Student: The target is a pirin N-terminal domain-containing protein from Gammaproteobacteria, and its partner is an 89-residue minibinder.

Target sequence: MNTRVVQQILPARSSRDGDGVRIQRVVGQRQHDMDPFLMLDEIRSDDQADYVGGFPPHPHRGIETLTYMLSGGFVHEDDFGNRGELRNGGAQWMSSGRGIIHSEMPLIHEGLLHGFQLWINLPAAHKLKAPEYRQATAEELPLITLENGATLRVFGGSWQLDGRTLGSPLDSMAAAARSLDLHLPAATALRLELPASDTLLAYVYEGALEVGSTIQKGQLVRFSTGEQVTLTAGKQGVRLLLLAGTPLGEPIVQHGPFVMNTEAEIRQAIADYHAGSLSNTH

Starting binder: SLMEKYEKLVIKNVNSADIAYKLMIENIEEFIEEEGIEDTKLFNSFIEELKKEKEEAKKLPPEERRKKITNDLQKVLIFLRLHKHPYGR

Where do they meet?

Tutor: The site spans a target helix carrying Glu263, Arg267, Ile270 and His274, the stretch from His255 to Phe258, and strand residues including Asp17 and Trp119. The binder presents its third and fourth helices and its terminal loop. Every structure and outcome here is computed, not measured.

Student: The first trial is p.Leu82His. Binder Leu82, in the fourth helix, rests against target His255, Pro257 and Phe258. What happens?

Tutor: The edit is predicted to impair binding. The binder shifts, and His82 hydrogen-bonds to target His255 and His274 while leaving Pro257 and Phe258. The polar contacts probably fail to repay the lost nonpolar packing.

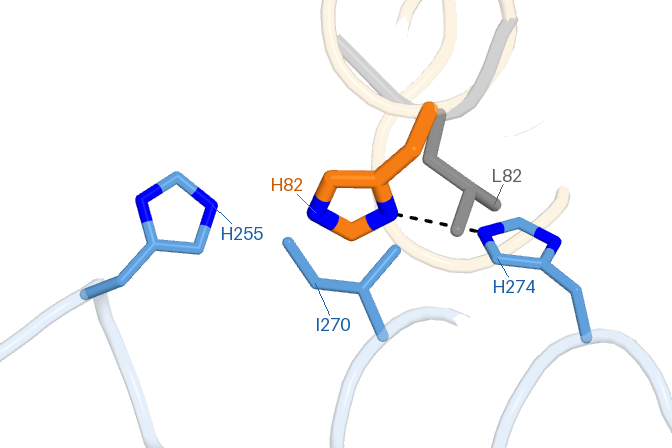
Edit p.Leu82His, old binder overlaid on the new pose, with the old side chain gray, the new orange, and target His255, Ile270 and His274 blue. Each close-up shows one of several predicted models, with close polar atoms joined by dashes; some don't hold up in repeat predictions, and the text doesn't count them.

Student: And p.Leu42Tyr + p.Gly88His? Leu42, in the third helix, contacts target Val253, His255, Glu263 and Ile266; loop residue Gly88 grazes target Asp17 and His58.

Tutor: This is far inferior by the score. No reliable pose emerges, so contacts cannot explain it, though either larger side chain might crowd the interface.

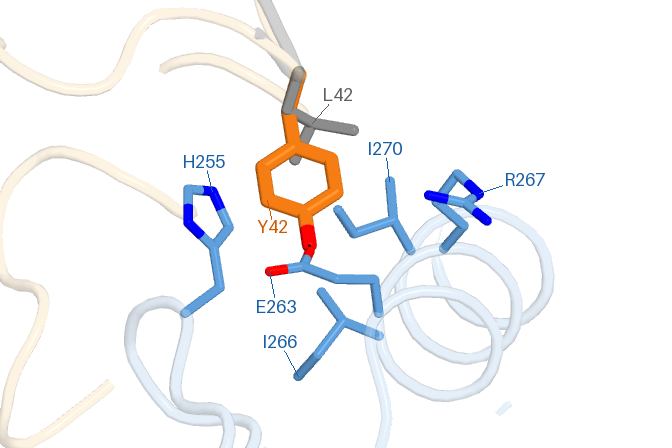
Edit p.Leu42Tyr, poses overlaid, near target His255, Glu263 and Ile266.

Student: What about p.Asn71Phe + p.Phe79Tyr, in the fourth helix? Asn71 hardly reaches target His274. Phe79 lies against target Ile270 and His255, with a backbone hydrogen bond to the latter.

Tutor: Predicted binding is much weaker, so the starting design stays. The binder's placement is uncertain, and neither edit can be blamed alone.

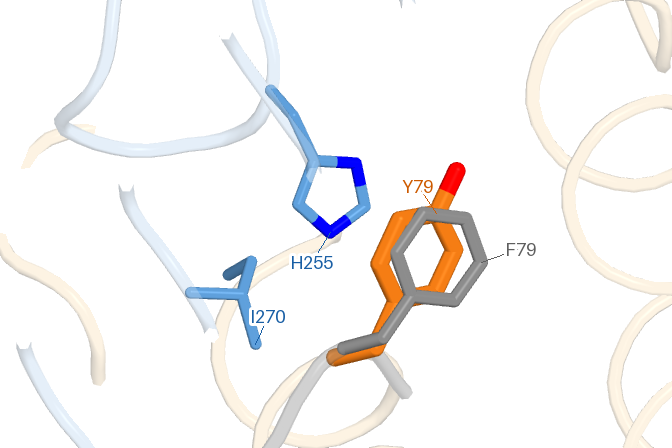
Edit p.Phe79Tyr beside target His255 and Ile270.

Student: Then p.Leu82Phe, replacing the leucine on target His255, Pro257 and Phe258?

Tutor: The modelled interface improves, making this the best design so far. Phe82 keeps target Pro257 and Phe258 and adds Pro59 and Tyr273. A larger nonpolar ring likely suits this pocket of prolines and aromatics.

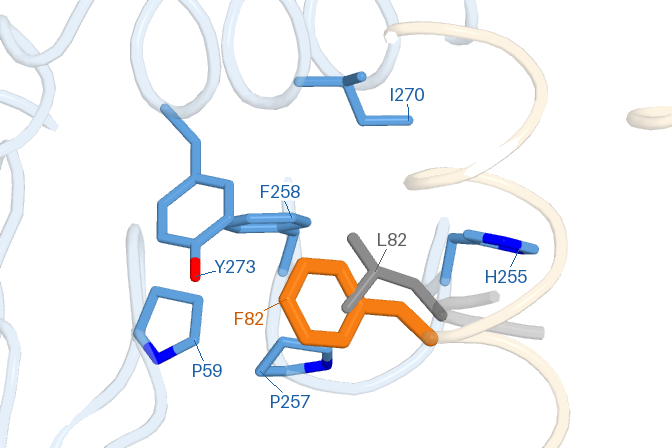
Edit p.Leu82Phe among target Pro59, Pro257, Phe258 and Tyr273.

Student: Next is p.Asn71Asp + p.Lys75Ile. Asn71 now hydrogen-bonds to target His274, and Lys75 touches target Ile270 and Ala271.

Tutor: The pair is predicted to bind much more tightly, and both edits are carried forward. Asp71 keeps the hydrogen bond, both new residues pack against His274, and Ile75 retains Ile270 and Ala271. Binder Lys41 also gains a salt bridge to target Glu263. Better coverage of the target helix may help, but neither edit is isolated.

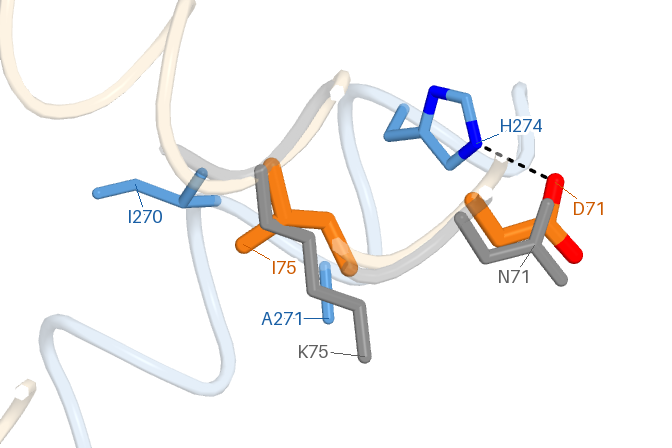
Edits p.Asn71Asp + p.Lys75Ile facing target Ile270, Ala271 and His274.

Student: How does p.Phe43Asp + p.Phe46Thr fare? In the third helix, Phe43 brushes target His255, while Phe46 covers target Arg267 and Ile270.

Tutor: It is greatly inferior by the score, without a dependable pose to explain why. Losing aromatic surface to small polar residues is one possibility.

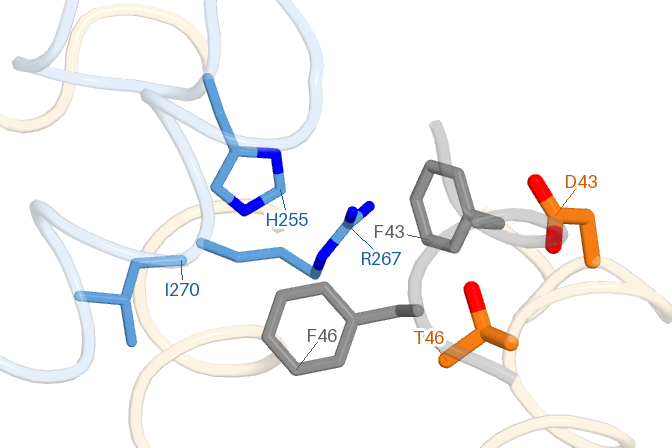
Edits p.Phe43Asp + p.Phe46Thr near target His255, Arg267 and Ile270.

Student: And p.Ile75Phe, where the isoleucine meets target Ile270, Ala271 and His274?

Tutor: The modelled interface deteriorates sharply. Phe75 trades target His274 for Arg267, and binder Lys41 loses its salt bridge. The ring may be too bulky between these helices.

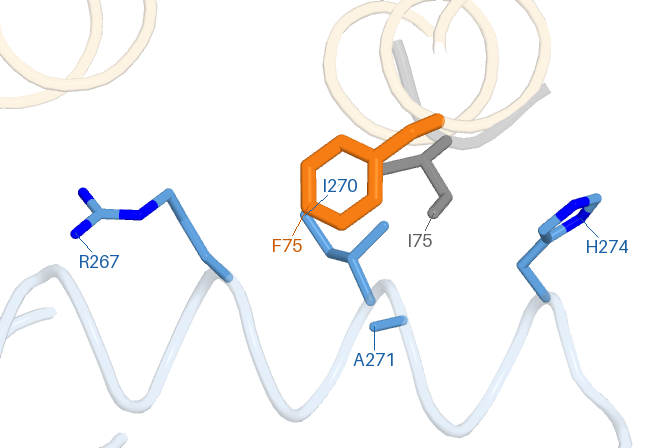
Edit p.Ile75Phe against target Arg267, Ile270, Ala271 and His274.

Student: What of p.Phe46Leu + p.Glu49Ile? Phe46 contacts target Arg267 and Ile270, and Glu49 forms a salt bridge with that arginine.

Tutor: Together they are predicted to impair binding severely. Leu46 makes no lasting contact, while Ile49 touches Arg267 but cannot pair with its charge. Either loss could matter.

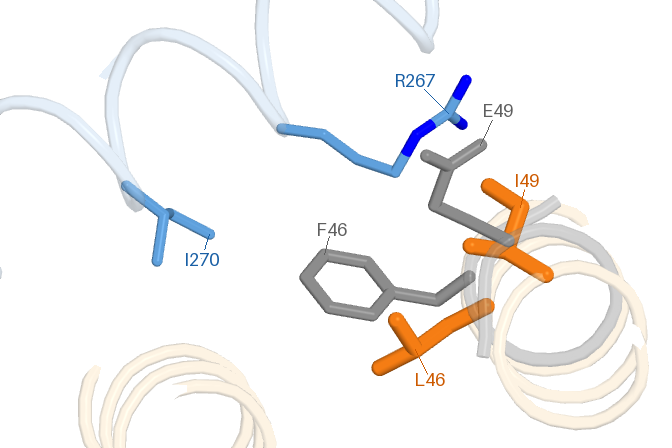
Edits p.Phe46Leu + p.Glu49Ile beside target Arg267 and Ile270.

Student: Consider p.Phe82Tyr. The phenylalanine sits among target Pro59, Pro257, Phe258 and Tyr273.

Tutor: This variant is predicted to bind more weakly. Tyr82 keeps both prolines and gains a backbone hydrogen bond with target Gly256, but loses both aromatics. Its hydroxyl seems a poor fit for the pocket.

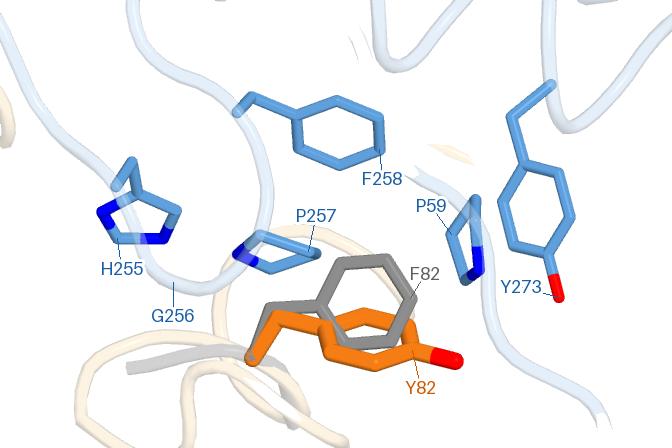
Edit p.Phe82Tyr among target Pro59, Gly256, Pro257, Phe258 and Tyr273.

Student: What does p.Leu42Val do? Leu42 currently reaches target His255, Glu263 and Ile266.

Tutor: Predicted binding weakens greatly. Val42 retains only Glu263, suggesting that the shorter side chain cannot span this patch.

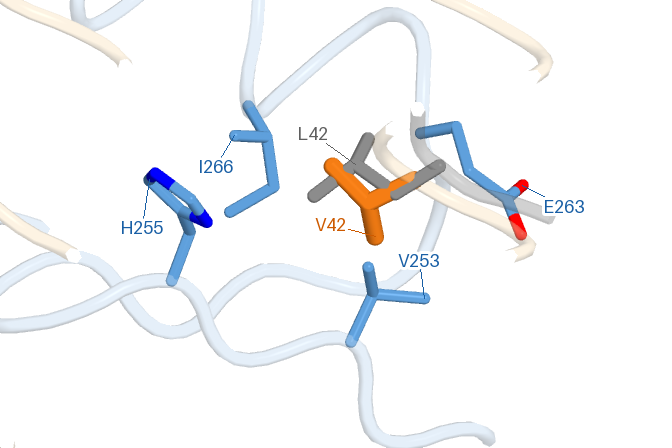
Edit p.Leu42Val near target Val253, His255, Glu263 and Ile266.

Student: Now p.Phe79Lys + p.His85Ser. Phe79 lies on target His255 and Ile270; loop residue His85 skims target Asp17, Gly256 and Pro257.

Tutor: By the score, it is far inferior. Lys79 keeps the same partners and Ser85 hydrogen-bonds to Asp17, but binder Lys41 and Leu42 lose contacts. Placing a charge beside Ile270 may be costly, although the two edits cannot be separated.

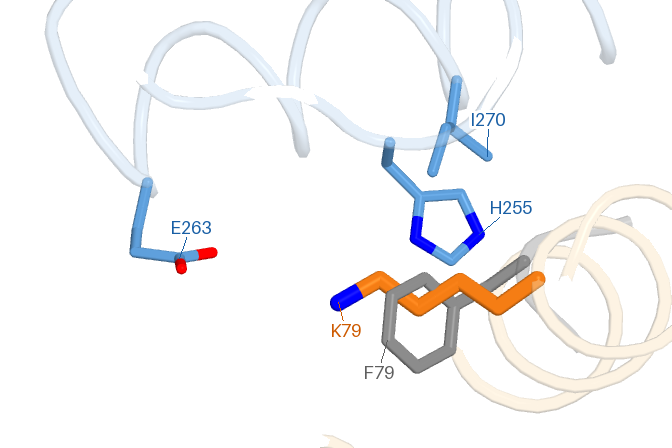
Edit p.Phe79Lys with target His255, Glu263 and Ile270.

Student: And p.Phe79Asn + p.Tyr87Gln? Phe79 has those same contacts. Tyr87, in the loop, nestles among target Met39, Phe55, His58 and Trp119, hydrogen-bonding to Asp41 and Gln117.

Tutor: The modelled interface deteriorates markedly. Asn79 hydrogen-bonds to target His255 but loses Ile270; Gln87 keeps target Gln117 but loses Met39 and Asp41. Reduced packing at either position could be responsible.

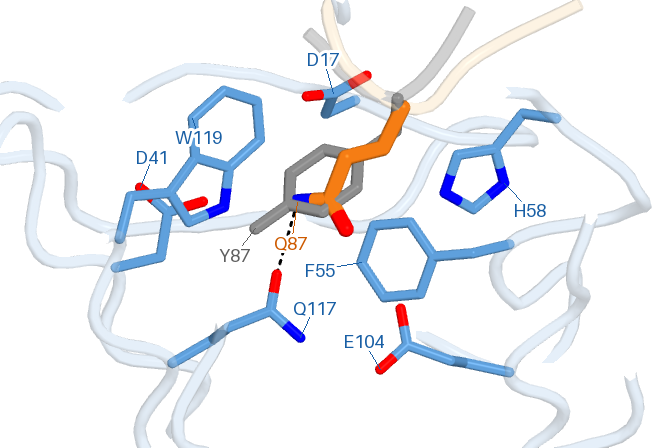
Edit p.Tyr87Gln among target Asp17, Asp41, Phe55, His58, Gln117 and Trp119.

Student: How about p.Leu42Val + p.Ile75Gln? Leu42 touches target His255, Glu263 and Ile266, and Ile75 touches target Ile270, Ala271 and His274.

Tutor: Much weaker binding is predicted. The binder moves, Val42 loses Glu263, and Gln75 only brushes Ala271. The valine is already damaging alone, so glutamine's share is unclear.

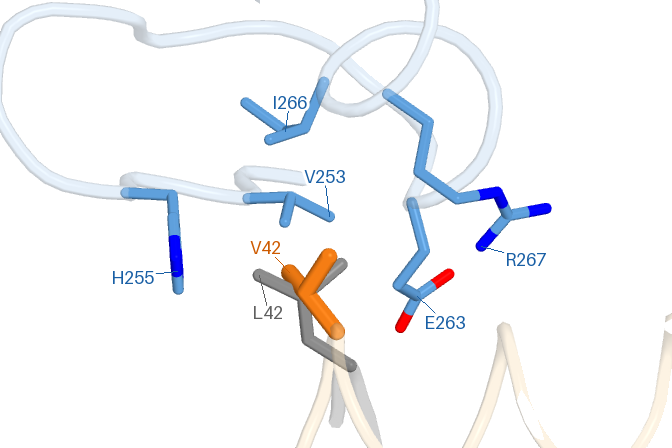
Edit p.Leu42Val beside target His255, Glu263, Ile266 and Arg267.

Student: Next comes p.Ile75Glu + p.Phe79Leu. Both old residues touch target Ile270, with Ile75 also on Ala271 and His274, and Phe79 on His255.

Tutor: This is superior by the score and becomes the best design so far. Both new residues keep the same partners, including the backbone hydrogen bond to His255, so the contacts do not explain the gain. Leucine may simply fit more comfortably.

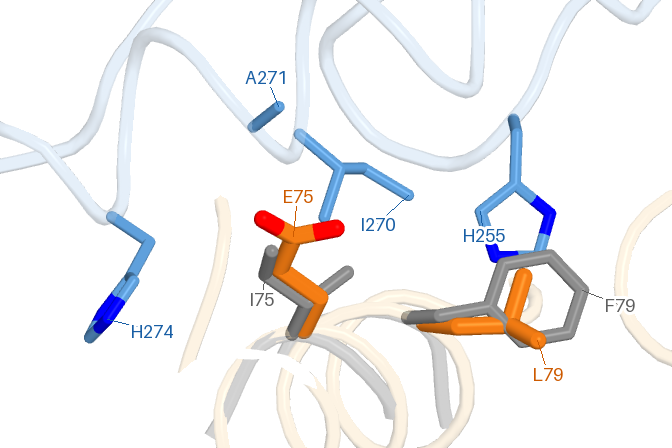
Edits p.Ile75Glu + p.Phe79Leu facing target His255, Ile270, Ala271 and His274.

Student: What about p.Leu79Phe, which keeps Glu75 but replaces the leucine on target His255 and Ile270?

Tutor: It is predicted to impair binding greatly. The binder repositions, Phe79 exchanges target His255 for Arg267, and binder Asp71 loses its hydrogen bond. This isolates leucine as preferable alongside Glu75, and suggests that the glutamate alone does not account for the previous gain.

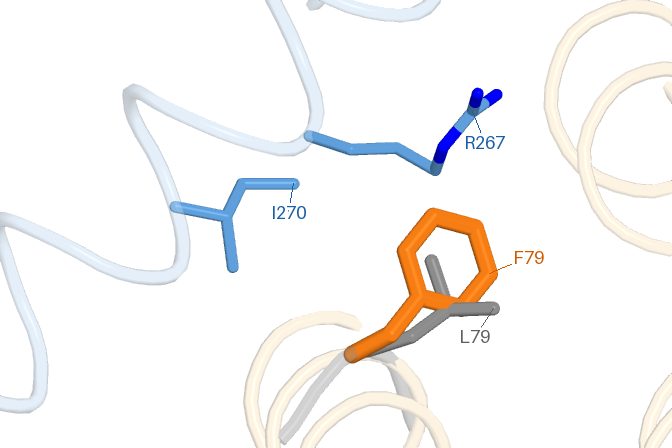
Edit p.Leu79Phe, poses overlaid, near target Arg267 and Ile270.

Student: And p.Phe43Tyr + p.Ile78Gln? Phe43 rests on target His255, and Ile78 on target Ile270, Tyr273 and His274.

Tutor: The modelled interface deteriorates substantially. In a shifted pose, Tyr43 still meets His255, while Gln78 keeps only His274. Lost nonpolar packing at position 78 is a plausible cause, though the tyrosine may contribute.

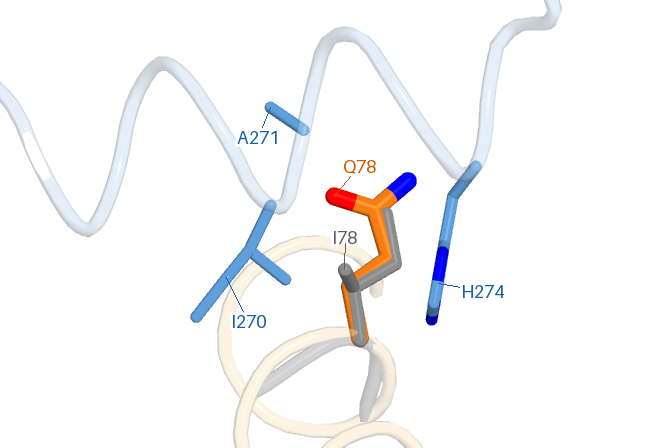
Edit p.Ile78Gln, poses overlaid, beside target Ile270, Ala271 and His274.

Student: Which design is best overall?

Tutor: The one carrying p.Asn71Asp + p.Lys75Glu + p.Phe79Leu + p.Leu82Phe. It is predicted to bind much more tightly than the start, with a confidently modelled interface.

Its sequence: SLMEKYEKLVIKNVNSADIAYKLMIENIEEFIEEEGIEDTKLFNSFIEELKKEKEEAKKLPPEERRKKITDDLQEVLILLRFHKHPYGR

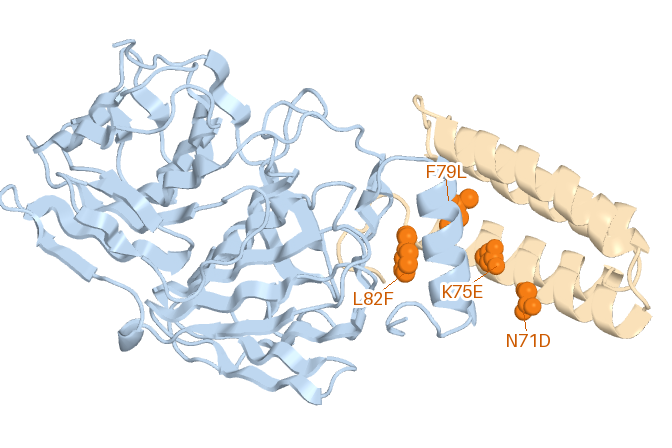
The whole final complex, target pale blue and binder pale orange, with side chains that differ from the start as orange spheres.

Student: So what does this target want from a binder?

Tutor: The predictions favor a closely fitted nonpolar face on the binder's fourth helix: Phe82 in the proline and aromatic pocket, with Leu79 and Ile78 over target Ile270. Nearby, binder Asp71 hydrogen-bonds to target His274, and position 75 accepts isoleucine, or glutamate when paired with Leu79.

On the third helix, they favor Leu42 for its reach, and aromatic Phe46 with acidic Glu49 against target Arg267. In the loop, Tyr87 supplies both a ring for packing and hydrogen bonds to target Asp41 and Gln117. Support for positions 46, 49, 71, 78 and 87 comes only from contacts and paired edits.

The predictions argue against shortening Leu42, placing phenylalanine at 75 or at 79 alongside Glu75, and giving position 82 a polar ring. New hydrogen bonds do not appear to compensate here for lost nonpolar packing.